# Designing a minibinder for shikimate kinase

The target is shikimate kinase from Bacteroidota, an enzyme of the pathway that makes aromatic amino acids. The site is a stretch of helices and loops offering both greasy and charged side chains, and the binder is a helical minibinder of 77 residues.

Target sequence: MQVFIIGFMGSGKTTVGKKLANKLEIPFYDLDNLIEDKEQQSISSIFETRGENAFREIENQRLRDFSGSDHYVLSTGGGTPVFHGNIDWMLANGVVVYLQAEPAFLASRLKNEKSKRPLIAGKNDEELKAFIDEMLEKREPYYKRAHFEIPAKGLNAQKLNELATTLTTQYPHRQTPR

Starting binder: MFDWFRRPFERAARGNREARDLLRRFRRAYRRGDPDEMFEALRELLRDFDNSSDSRDGRPARRAIRSFYDFLIDFRR

Computed backbone of the complex, before any changes:
Amino acid sequence: MQVFIIGFMGSGKTTVGKKLANKLEIPFYDLDNLIEDKEQQSISSIFETRGENAFREIENQRLRDFSGSDHYVLSTGGGTPVFHGNIDWMLANGVVVYLQAEPAFLASRLKNEKSKRPLIAGKNDEELKAFIDEMLEKREPYYKRAHFEIPAKGLNAQKLNELATTLTTQYPHRQTPR
Amino acid sequence: MFDWFRRPFERAARGNREARDLLRRFRRAYRRGDPDEMFEALRELLRDFDNSSDSRDGRPARRAIRSFYDFLIDFRR
Repeated sequence: MQVFIIGFMGSGKTTVGKKLANKLEIPFYDLDNLIEDKEQQSISSIFETRGENAFREIENQRLRDFSGSDHYVLSTGGGTPVFHGNIDWMLANGVVVYLQAEPAFLASRLKNEKSKRPLIAGKNDEELKAFIDEMLEKREPYYKRAHFEIPAKGLNAQKLNELATTLTTQYPHRQTPR
Repeated sequence: MFDWFRRPFERAARGNREARDLLRRFRRAYRRGDPDEMFEALRELLRDFDNSSDSRDGRPARRAIRSFYDFLIDFRR
């Protein structure tokens, strides 16, 4: 069982991915953390010192490191599906789950993380929502290619159990007891 | 969006045509929805301030530009 969680920043990919991996009894990984660990450098520092093209090459390589790997749930960066045919690779190598959210929901989530994102604390909600809407519009054609589209709003333990059952039922050949 | 970092940058860019031209380039890219050009313009601004701005007026602009750059990275990655 190989599962990829995609979606925009603030959709809850890491939290949902961890919970899903626990229900499936398989490991969870976060691609951004793997990149930072391998490079011994923050993603912000990679962008600044080496540029976005270098980051996207590193991202692609770290994604492809999962080739031939056993069971996992992997949460990706919000931009991961957009570059280097990564969405095509993920669709060929596992089950892709899009954690869908509206711009208003995403804006609300991002503002509630004030300690992590002080720049947006106290900013006009409409400006943030409009920025998210514009960015999401560009990425949504890639996200919509996922095998499953799951609303982030109202997602709970029961709905995650239903997803886990669906995955094990519809994709039994990807599940290896080990 | 420009208002989030504009004031500190404008103070530091007073009398600096190059910095004002980079800000215009960023604003144009933002209006067009061209994130690649947005990031490149902002990266050039950050590099320019990191290399030359130990001045009292430059430090607030560098911090504002870095904060906004880090914010955009959170969205882009």

All structures and binding outcomes here come from computer prediction, not from measurements at the bench. Each round changes the running best and is compared with it.

Round 1. With Tyr30Phe + Ile73Gly, the binder is predicted to hold the target more loosely. Binder Tyr30, in helix 2, only grazes the target, while Ile73, in helix 4, rests against target Ser44 and Phe47. The variant cannot be placed reliably, so its contacts are unknown. Glycine removes a greasy side chain and tends to weaken helices, making it the likelier culprit.

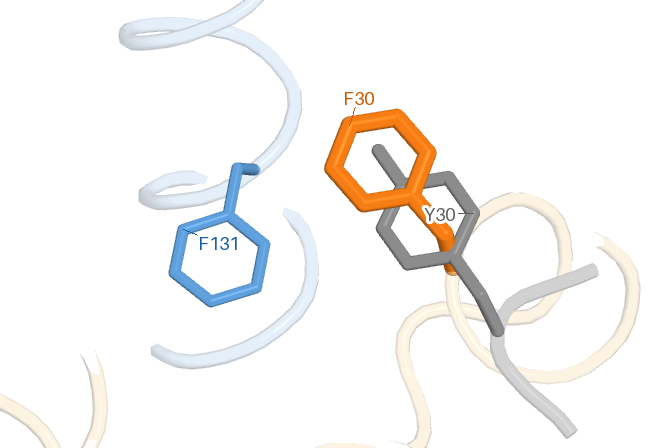
Tyr30Phe near target Phe131, with the old side chain in gray, the new one in orange and target residues in blue. Throughout, dashed lines are the polar contacts of just the one model drawn; the description keeps to bonds found in a majority of the models.

Round 2. Given Arg76Ala + Arg77Asn, we would expect diminished binding. At the binder's tail, Arg76 forms a salt bridge with target Glu52 and lies against Phe47, while Arg77 pairs with target Asp32 and touches Ile43 and Phe55. The variant has no dependable placement. Both replacements are short and neutral, so lost reach and charge may be responsible.

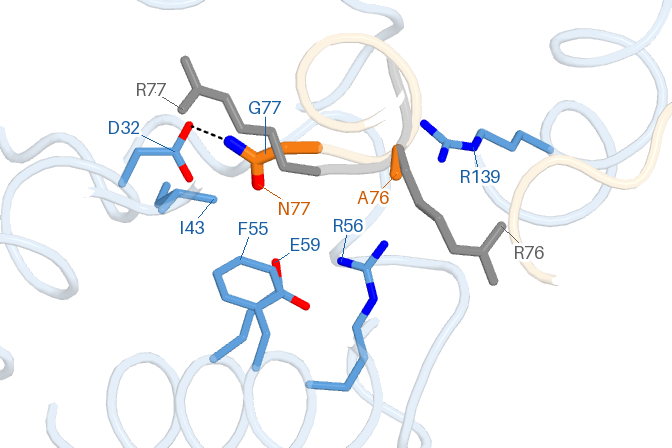
Arg76Ala + Arg77Asn, with target residues including Asp32, Ile43, Phe55 and Arg56.

Round 3. The predicted effect of Phe68Met + Phe75Tyr on affinity is detrimental. Both sit in binder helix 4. Phe68 just brushes target Leu119, but Phe75 nestles among target Phe8, Met9, Leu110, Phe131 and Ile132. The new binding position is uncertain. A hydroxyl could be unwelcome in so oily a pocket, though this pair cannot establish that.

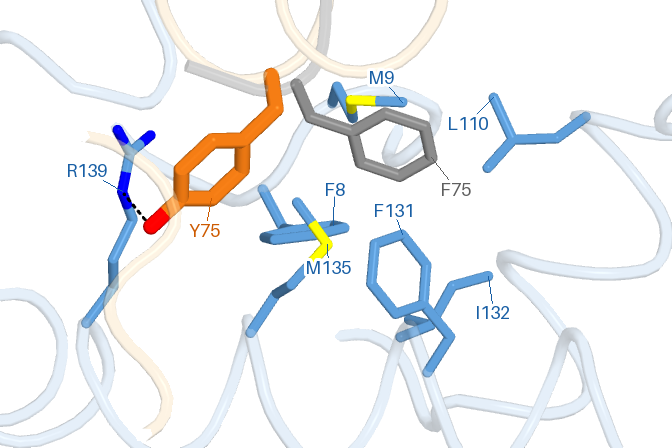
Phe75Tyr amid target Phe8, Met9, Leu110, Phe131 and Ile132.

Round 4. In silico, the affinity of Arg43Asp + Phe75Tyr declines relative to the running best. Binder Arg43, in helix 3, donates a hydrogen bond to the backbone of target Glu48. Aspartate cannot do this, and brings negative charge toward an acidic residue. Again no trustworthy arrangement emerges, and either change could be at fault.

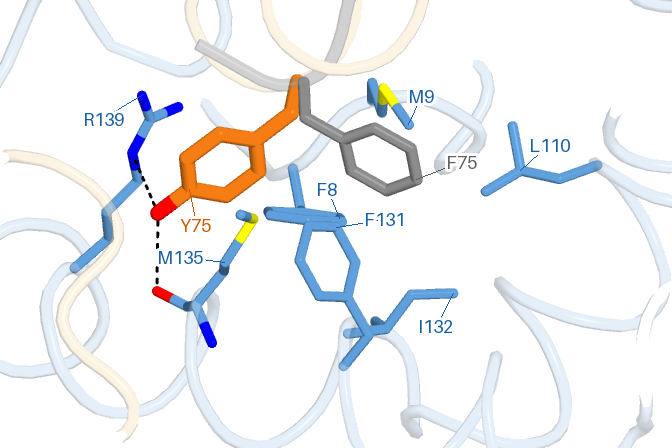
Phe75Tyr with target Phe8, Met9, Phe131 and Met135 among its neighbors.

Round 5. After Tyr69Val + Arg76Met, the modelled binder holds on about as tightly as the running best. In binder helix 4, Tyr69 hydrogen-bonds to the backbone of target Phe47 and Glu48, whereas valine scarcely reaches Glu48. Met76 gives up the Glu52 salt bridge but keeps contact with Phe47, and no longer sets a positive charge beside target Arg56. Those effects may cancel. The starting design stays.

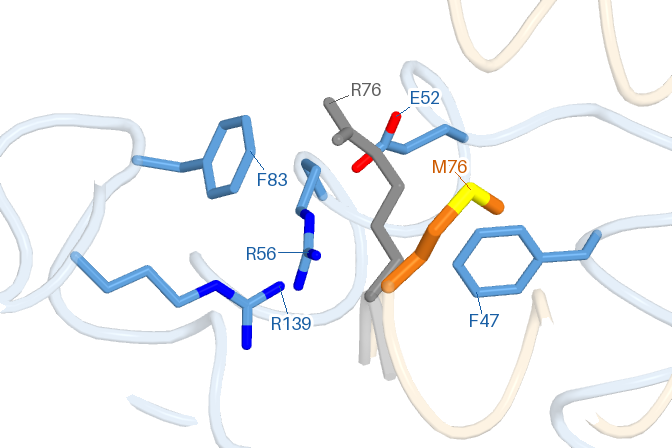
Arg76Met beside target Phe47, Glu52, Arg56 and Arg139.

Round 6. Tyr69Phe + Arg76Tyr is predicted to bind more tightly. Binder Phe69 trades tyrosine's hydrogen bonds for packing against target Phe47 and Glu48. Tyr76 loses the salt bridge and the repulsion from target Arg56, keeps its backbone hydrogen bonds, and meets target Met135, as does binder Phe75. Added nonpolar contact may explain the gain, and both changes carry forward.

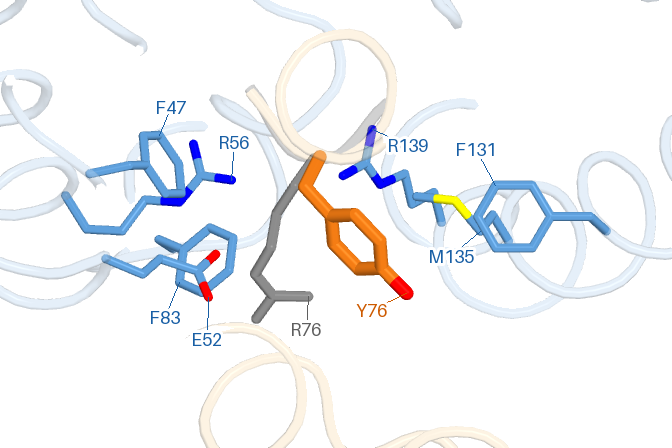
Arg76Tyr with target Phe47, Glu52, Arg56, Met135 and Arg139.

Round 7. Given Phe75Tyr alone, binding is expected to weaken. The binder's ring stays in its pocket but loses touch with target Leu128 and Met135. This isolates the change shared by rounds 3 and 4, and suggests that the pocket accommodates a polar hydroxyl poorly.

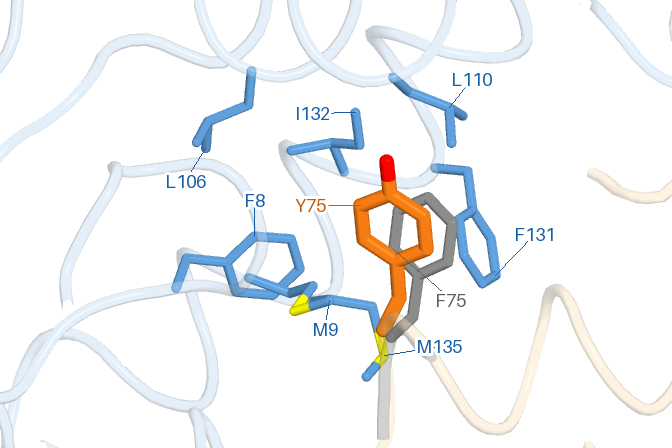
Phe75Tyr surrounded by target Phe8, Met9, Leu110, Phe131 and Met135.

Round 8. The computed effect of Phe71Asp is beneficial. Binder Phe71, in helix 4, leans on target Ile120. Aspartate instead lies along the target's Arg117 to Leu119 loop, forming a salt bridge with Arg117 and a hydrogen bond to the Leu119 backbone. The binder shifts, and its Tyr30 leaves target Phe131 for Leu119. A carboxylate seems to suit this loop's charge and available backbone better than a ring does. Asp71 is kept.

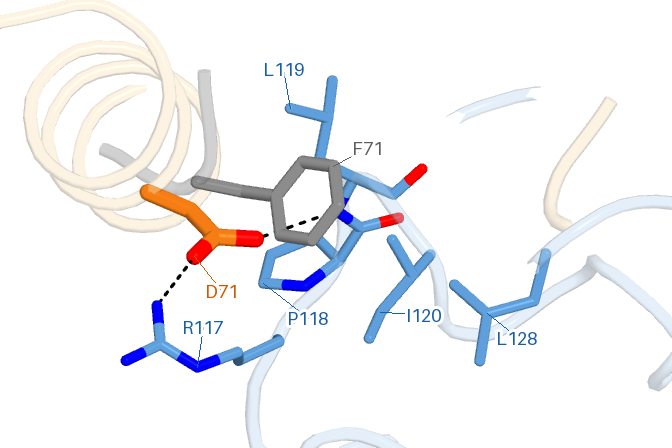
Phe71Asp along target Arg117, Pro118, Leu119 and Ile120.

Round 9. In silico, Tyr30Ile + Phe75Met falls below the running best in affinity. Binder Tyr30 hydrogen-bonds to target Lys123 and the Leu119 backbone, while isoleucine makes no lasting contact. Met75 remains in the pocket but loses target Arg117, Ile120 and the backbone hydrogen bond to Arg139. Both losses plausibly matter.

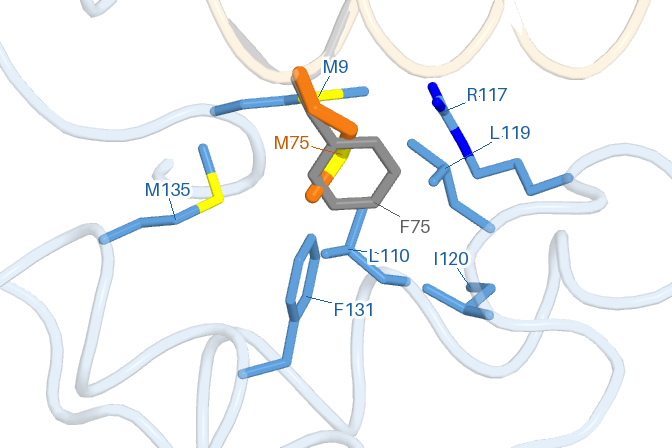
Phe75Met among target Met9, Leu110, Leu119, Phe131 and Met135.

Round 10. After Met1Ser + Phe2Ile, the predicted grip is about the same. At the binder's N-terminal loop, Ser1 gains a backbone hydrogen bond to target Gly122, while Ile2 drops phenylalanine's contact with Ala121 and Gly122. This looks like an even trade at the edge of the interface, and the running best stands.

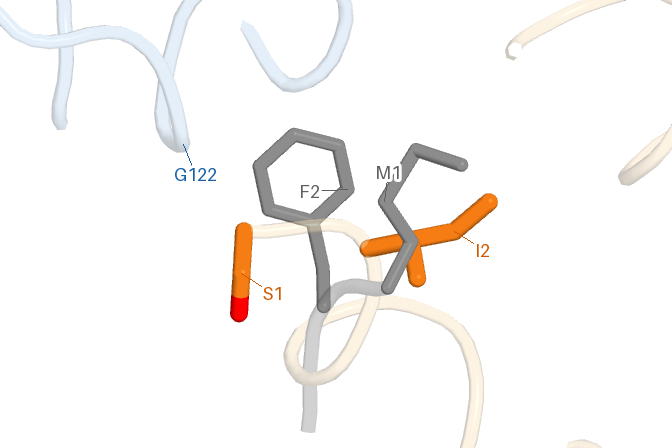
Met1Ser + Phe2Ile near target Gly122, with the old binder laid onto the new pose.

Round 11. Ile73Ala + Tyr76Phe is predicted to bind more loosely. Binder Ala73 still touches target Ser44 and Phe47, and Phe76 keeps the same partners as tyrosine, so the contacts do not explain the drop. Alanine may fill the space less well, or the missing hydroxyl may matter.

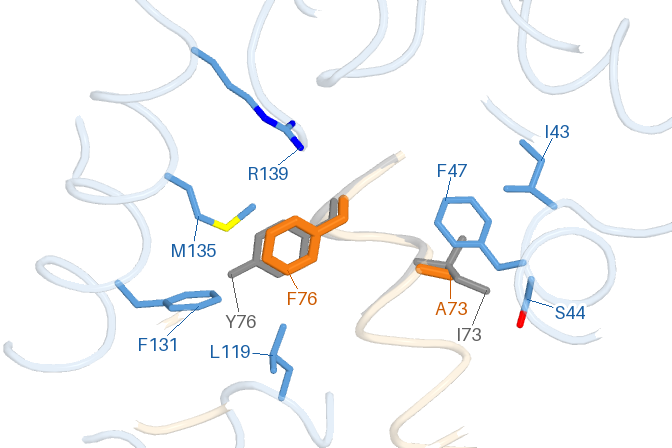
Ile73Ala + Tyr76Phe with target Ser44, Phe47, Met135 and Arg139.

Round 12. Given Asp74Glu + Tyr76Asn, we would expect reduced binding. In binder helix 4, Glu74 preserves aspartate's salt bridge with target Arg117 and also reaches Met9. Asn76 keeps the backbone hydrogen bonds but loses target Met135, and binder Arg77 parts from target Phe47. Lost packing around the tail is a plausible cause, though neither change is tested alone.

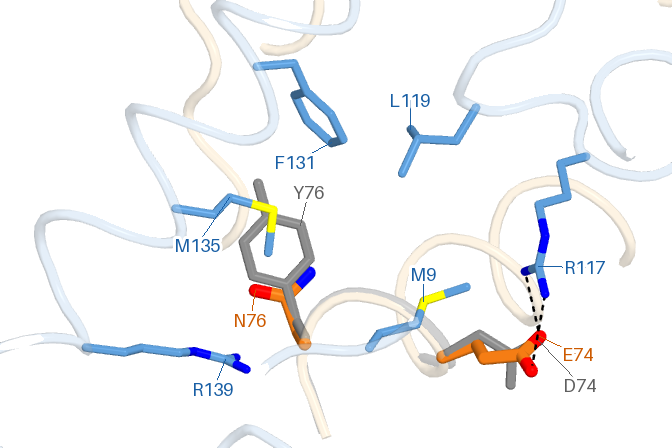
Asp74Glu + Tyr76Asn with target Met9, Arg117, Met135 and Arg139.

Round 13. The modelled effect of Met1Ser + Phe2Ile + Pro35Tyr is favorable. Binder Ser1 and Ile2 make little contact, and that pair was neutral in round 10, which points to position 35 in helix 3. There proline makes no steady contact, whereas tyrosine reaches target Glu52 with a hydrogen bond. All three changes carry forward.

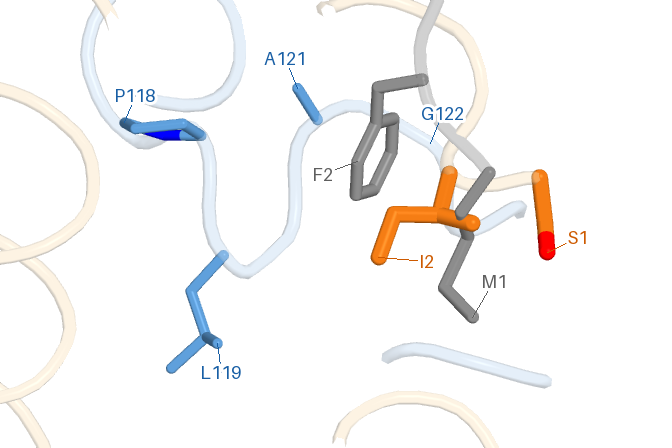
Met1Ser + Phe2Ile near target Pro118, Leu119, Ala121 and Gly122.

Round 14. In silico, Asp36Phe + Ile73Val improves on the running best. Binder Asp36, in helix 3, sits near the like-charged target Glu52, and phenylalanine removes that repulsion while making only glancing contact. Val73 meets target Ile43, Ser44 and Phe47, where isoleucine was touching only Phe47. Binder Arg43 also gains hydrogen bonds to the target backbone. Charge relief, closer fit or both could be responsible, and both changes stay.

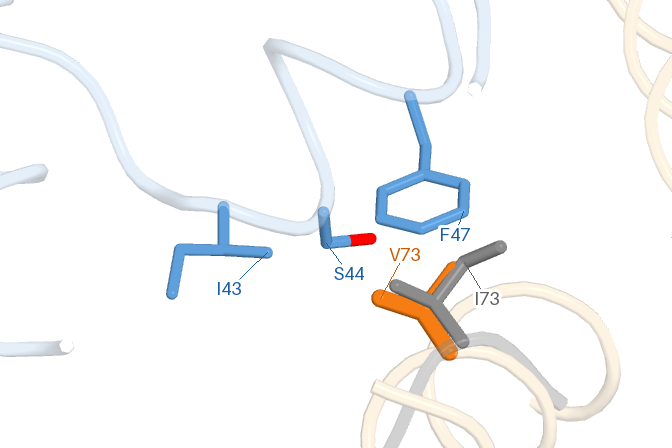
Ile73Val against target Ile43, Ser44 and Phe47.

Round 15. After Arg66Lys + Ser67Glu, the binder is predicted to hold on more tightly. In binder helix 4, Lys66 maintains the salt bridge with target Glu48, and Glu67, like serine, only skims target Pro118. Those contacts explain little, but binder Arg62 now also pairs with Glu48, perhaps an indirect benefit. Both changes are kept.

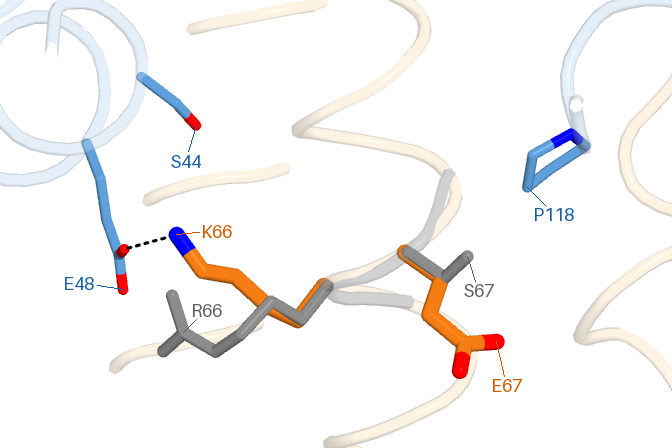
Arg66Lys + Ser67Glu with target Ser44, Glu48 and Pro118.

The round 15 design is the best overall. It is predicted to bind far better than the start, with a confidently modelled interface.

Final binder: SIDWFRRPFERAARGNREARDLLRRFRRAYRRGDYFEMFEALRELLRDFDNSSDSRDGRPARRAIKEFFDDLVDFYR

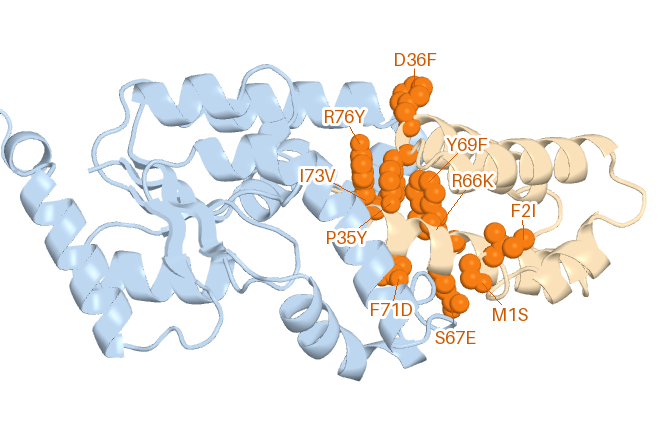
The final complex, with the target in pale blue, the binder in pale orange and side chains that differ from the start as orange spheres.

So what does this target want? The predictions favor an interface carried by binder helix 4 and its tail. Position 75 prefers phenylalanine, set against target Phe8, Met9, Leu119, Phe131 and Met135. Nonpolar Phe69 and Val73 cover target Phe47. Tyr76 ends up touching Phe47 and hydrogen-bonding to Glu52, while Tyr35 finishes against target Met135.

Around that core, the predictions favor matched charges and hydrogen bonds: binder Asp71 and Asp74 at target Arg117, Arg62 and Lys66 at target Glu48, Arg43 at the Glu48 backbone, Arg77 at target Asp32, and Tyr30 at target Lys123.

The clearest thing to avoid is tyrosine at binder position 75. The predictions also lean against methionine there, glycine or alanine at 73, short side chains at 76 and 77, and acids facing target Glu48 or Glu52, although that evidence comes from changes made in combination.